Nanobody variants against a SnoaL-like domain-containing protein

The target is a SnoaL-like domain-containing protein from Actinomycetes: MTTETVRSDHHHHHHHHHLAITTFVSRFFRSLDVGKIDEAWAREYFTEDVRERTPIGDSEGRDAVLRHTVEALGRFARTQHMATDVVSEVTEGGAAAVVSCNALMTHVHHDGTVFTVGGHCRTELRRTPDGWRIRDTAVEVIWTQGRPPAGVGGQAE

The starting nanobody, numbered sequentially along its chain: QLQLVESGGGLVQAGGSLRLSCTASGRIALAGWFRQGPGKEREFVALIGGNNRITYYADSVKGRFTISRDNAKNTLYLQMNSLKSEDTAVYYCAATKGLLTFEDGFDYWGKGTRVTVSS

All structures and outcomes here are computed predictions, and none has been tested in the laboratory.

What happens when the binder takes Leu100→Arg, Thr101→Leu and Glu103→Ser, in a stretch that only brushes target Asp111, Arg147, Ala150 and Gly151? The predicted loss is large, and the starting design remains the reference. The variant cannot be placed reliably on the target, and no single replacement can be blamed.

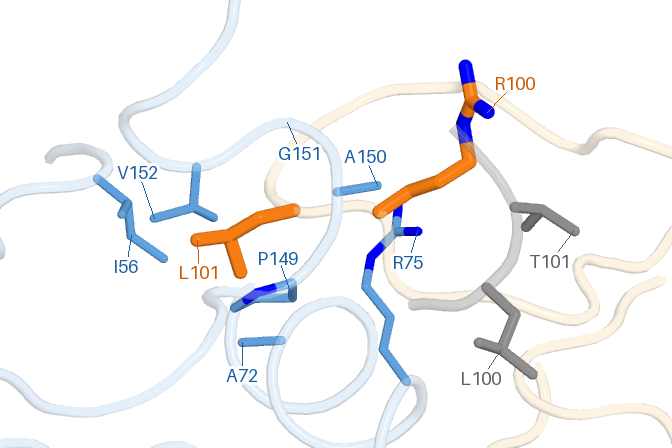
Leu100→Arg and Thr101→Leu overlaid on the reference pose, with old side chains gray, new ones orange and target residues, including Pro149 and Ala150, blue. Dashes in these pictures mark polar contacts in a single prediction; a bond that most other predictions lack is treated as absent in the text.

Binder Ile54 rests against target Ile37, Val70 and Leu73, so what does Ile54→Leu do? It far outperforms the start in silico and becomes the reference. Leucine meets the same three residues, but branches farther from the backbone, which may fit this hydrophobic patch better.

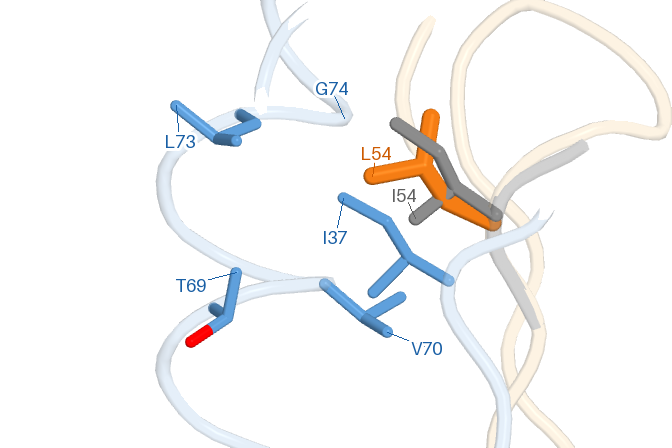
Ile54→Leu beside target Ile37, Val70 and Leu73.

How does Thr55→Arg fare, where the binder's backbone hydrogen-bonds to that of target Ile37? The predicted effect is strongly negative. That bond survives and binder Leu30 gains a backbone bond to target Gly74, but binder Ala29 loses contact with target Arg75. The longer side chain may shift how the binder sits.

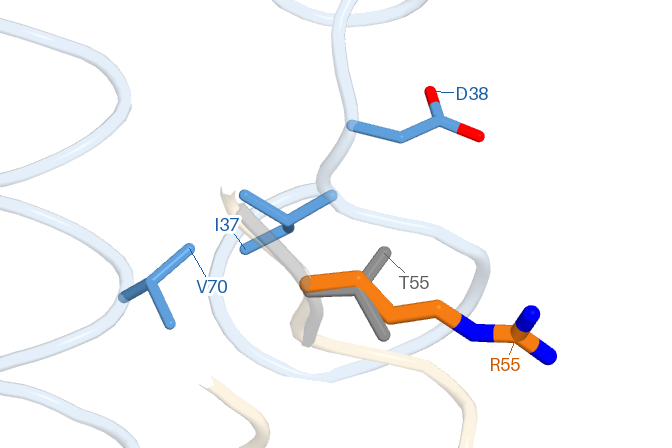
Thr55→Arg near target Ile37, Asp38 and Val70.

Binder Arg53 lies along a target loop and hydrogen-bonds to the backbone of Ser31, Leu32, Gly35 and Ile37. What follows from Arg53→Val? The variant is expected to be a much weaker binder, and it has no dependable modelled position. Valine cannot donate side-chain hydrogen bonds, so an anchor is probably lost.

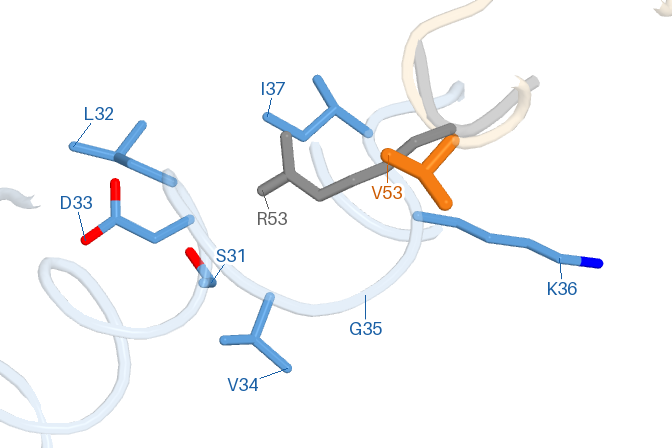
Arg53→Val beside target Ser31 through Ile37.

What about Leu30→Ile, at a binder residue touching target Glu71 and Gly74? It underperforms badly in silico. Isoleucine keeps both contacts and adds target Arg75, while binder Ala29 loses its contact with that arginine. Branching close to the backbone may sit awkwardly against this helix.

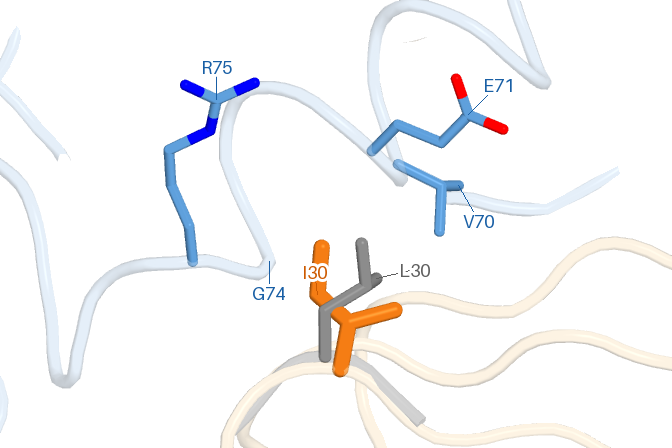
Leu30→Ile beside target Glu71, Gly74 and Arg75.

Binder Glu103 has no lasting contact with the target, so how does Glu103→Arg turn out? The result is a predicted loss. Arginine finds no steady partner either, and binder Ala29 again parts from target Arg75. The charge reversal may act indirectly, but the contacts do not show how.

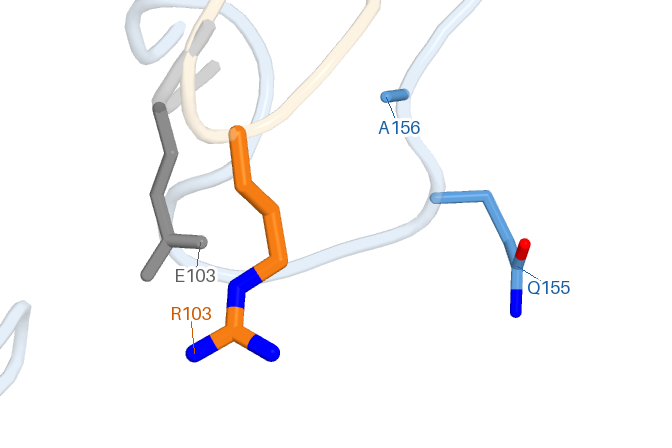
Glu103→Arg with target Gln155 and Ala156.

What does Thr96→Asp do at another binder position without a steady target contact? The predicted effect is positive, and this variant, which also carries Leu54, becomes the reference. Asp96 forms a salt bridge with target Arg75, the likely source of the gain.

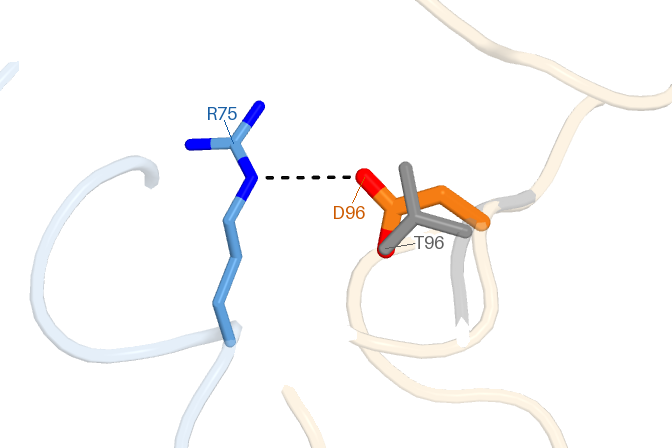
Thr96→Asp with target Arg75.

Binder Gly50 shares a backbone hydrogen bond with target Gly74, Arg53 holds the target loop, and Phe102 leans on target Arg75. What comes of Gly50→Leu, Arg53→Gly and Phe102→Val together? A large predicted loss follows, with no trustworthy arrangement of the complex. Losing the arginine's bonds and crowding position 50 are both plausible causes.

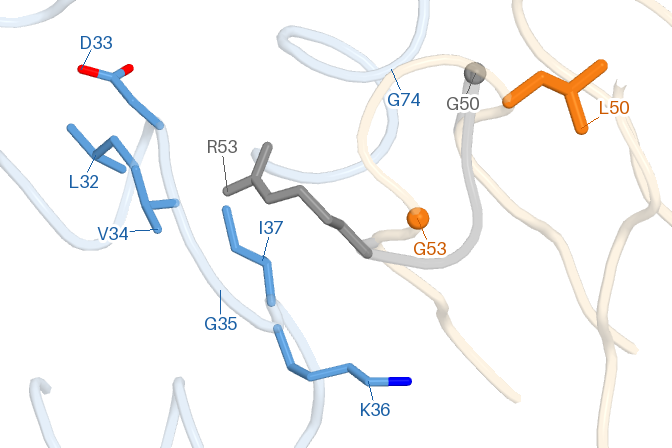
Arg53→Gly and Gly50→Leu overlaid on the reference pose, near target Leu32 through Ile37 and Gly74.

How do Gly49→Thr, Arg53→Met and Tyr56→Asn fare, given that binder Gly49 grazes target Val70 and Gly74, Arg53 grips the loop, and Tyr56 hydrogen-bonds to target Asp63 while touching Leu66 and Arg67? The variant greatly underperforms in silico, and its placement is uncertain. Methionine lacks arginine's hydrogen-bond donors and asparagine lacks tyrosine's reach, though neither effect is isolated.

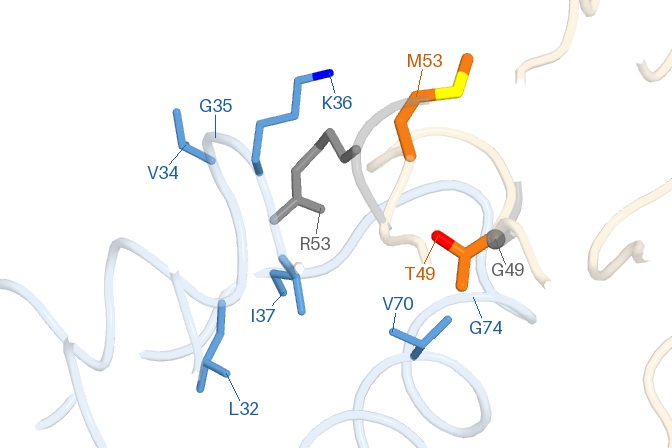
Arg53→Met and Gly49→Thr overlaid on the reference pose, near target Gly35, Ile37, Val70 and Gly74.

With Asp96 in the binder, what does Leu54→Ile do against target Ile37, Val70 and Leu73? The predicted effect is negative. All three contacts persist, so the repeated preference for leucine probably reflects finer details of shape.

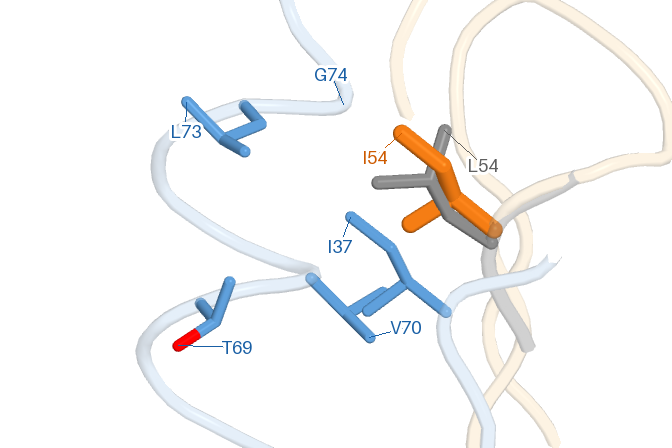
Leu54→Ile beside target Ile37, Val70 and Leu73.

Binder Leu30 now touches target Glu71, Gly74 and Arg75, Arg53 bonds to the target loop, and Thr101 skims target Ala150. What is the effect of Leu30→Pro, Arg53→Phe and Thr101→Gly? A much weaker binder is expected, and no reliable complex emerges. Proline may distort the backbone, and phenylalanine cannot supply arginine's hydrogen bonds, but the share of each replacement is unknown.

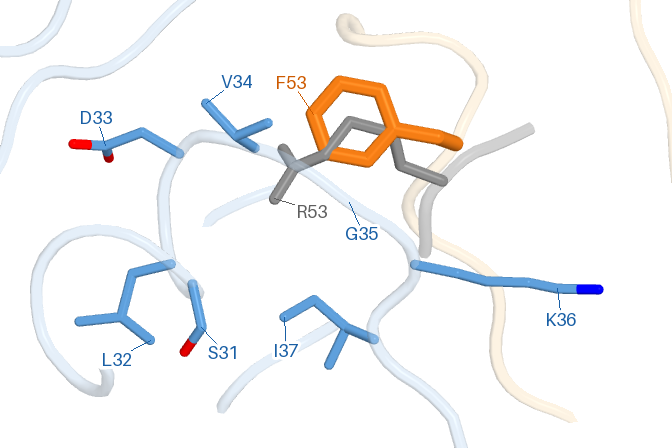
Arg53→Phe beside target Ser31 through Ile37.

How does the binder respond to Leu30→His alone, against target Glu71, Gly74 and Arg75? It suffers a large predicted loss. Histidine keeps only the first two contacts, binder Asp96 loses its salt bridge to Arg75, and binder Ala29 leaves target His110. A polar ring here seems to unsettle the neighboring interactions.

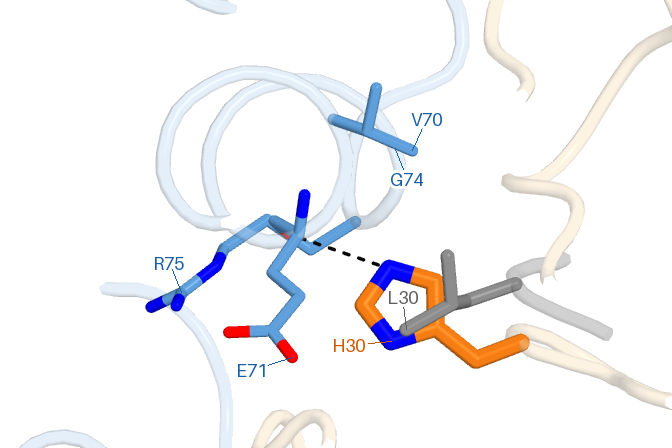
Leu30→His beside target Glu71, Gly74 and Arg75.

Binder Asn52 only just reaches target Lys36, so what does Asn52→Asp bring? The predicted effect is neutral, and the reference stands. Aspartate does form a salt bridge with the lysine, but the cost of drawing both charges away from water may cancel the benefit.

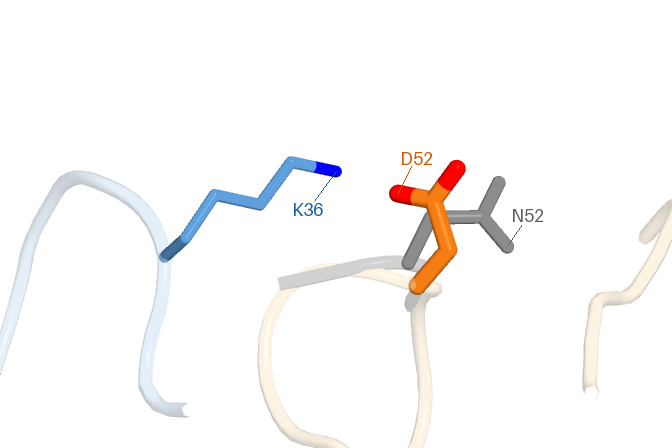
Asn52→Asp with target Lys36.

What if Leu30→Phe, Asn52→Ser and Arg53→Glu change the binder residues that meet the target's helix at Gly74, its Lys36 and its loop backbone, respectively? The variant falls far below the reference in silico and cannot be positioned with confidence. Glutamate probably suits backbone carbonyls poorly, although the other replacements may contribute.

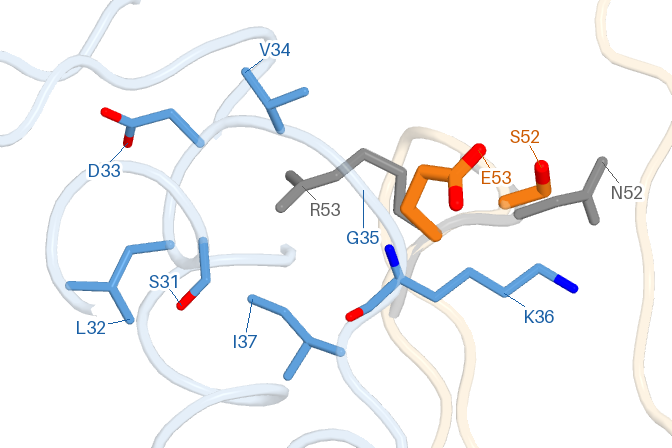
Arg53→Glu and Asn52→Ser beside target Ser31 through Ile37.

How about Arg53→Ser, Tyr56→Ala and Gly98→Phe, where the binder holds the target's loop, lies along its helix at Asp63 and brushes its Arg75? The predicted effect is strongly negative, and the binding geometry is unresolved. Shortening two large contact residues is a likely cause, but added bulk at position 98 cannot be excluded.

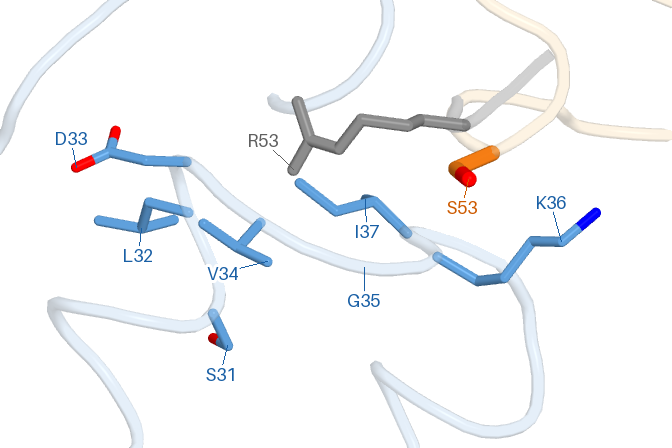
Arg53→Ser overlaid on the reference pose, beside target Ser31 through Ile37.

What does Asn52→Glu make of the binder's light contact with target Lys36? It performs about the same in silico and is not carried forward. Glutamate finds no steady partner, which suggests that this position contributes little.

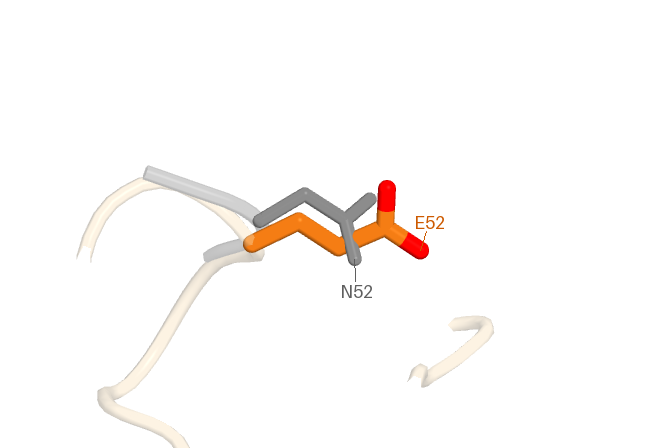
Asn52→Glu, with no target residue close enough to be drawn.

Binder Leu99 grazes target Ala150, so how does Leu99→Thr compare? Predicted binding is essentially unchanged, and the reference keeps leucine. Threonine makes no lasting contact, but there was probably little to lose.

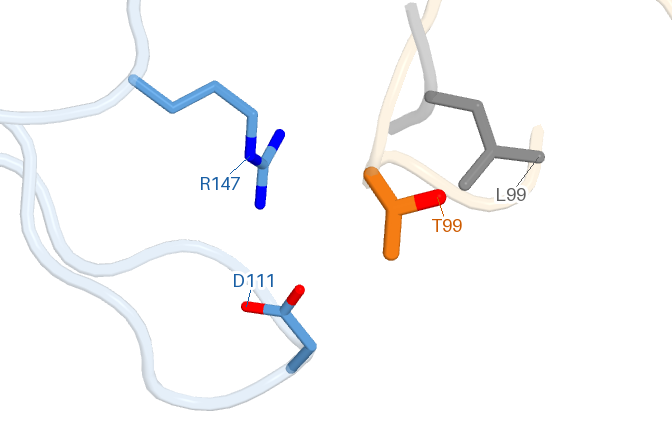
Leu99→Thr with target Asp111 and Arg147.

What results from Leu99→Tyr, Leu100→Ala and Phe102→Pro, where both binder leucines skim target Ala150 and Phe102 rests on target Arg75? There is a predicted gain, and the variant becomes the reference. Tyr99 lies against target Arg147, Ala100 still skims Ala150, and Pro102 has no steady contact. An aromatic ring against arginine may help, as may a loop stiffened by proline, but the credit belongs to the three replacements together.

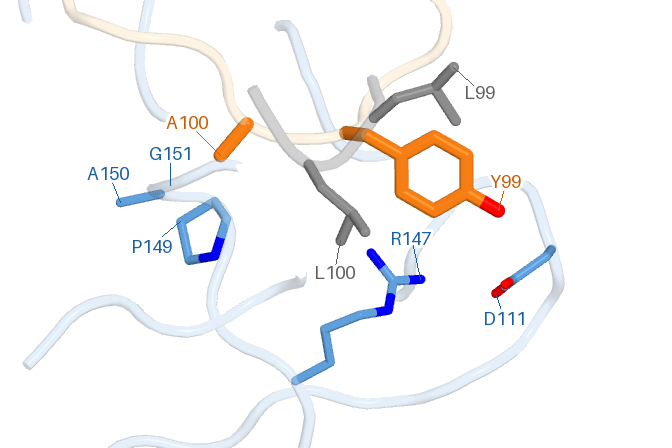
Leu100→Ala and Leu99→Tyr near target Arg147, Pro149 and Ala150.

This variant is the best overall and is expected to be a much stronger binder than the start, with a confidently modelled interface. It carries Ile54→Leu, Thr96→Asp, Leu99→Tyr, Leu100→Ala and Phe102→Pro: QLQLVESGGGLVQAGGSLRLSCTASGRIALAGWFRQGPGKEREFVALIGGNNRLTYYADSVKGRFTISRDNAKNTLYLQMNSLKSEDTAVYYCAADKGYATPEDGFDYWGKGTRVTVSS

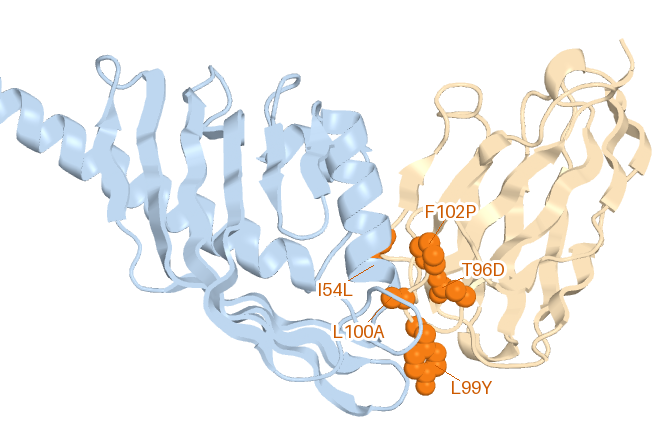
The whole final complex, with the target pale blue, the binder pale orange and side chains that differ from the start as orange spheres.

Against this target, the predictions favor a binder with arginine at 53 to hydrogen-bond to the target backbone around Ser31 to Gly35, and leucine at 54 to fit target Ile37, Val70 and Leu73. They also favor leucine at 30 against the helix bearing target Arg75, with aspartate at 96 to pair with that arginine. Binder Tyr56 and Lys62 engage target Asp63, although neither is varied alone. Tyr99, Ala100 and Pro102 are favored as a set, while position 52 accepts an acidic side chain without benefit.

The predictions disfavor every variant that gives up binder Arg53, as well as isoleucine or histidine at 30, isoleucine at 54, and arginine at 55 or 103. Where the binder lies against the target's helix, side-chain shape appears to matter enough that even leucine and isoleucine are not interchangeable.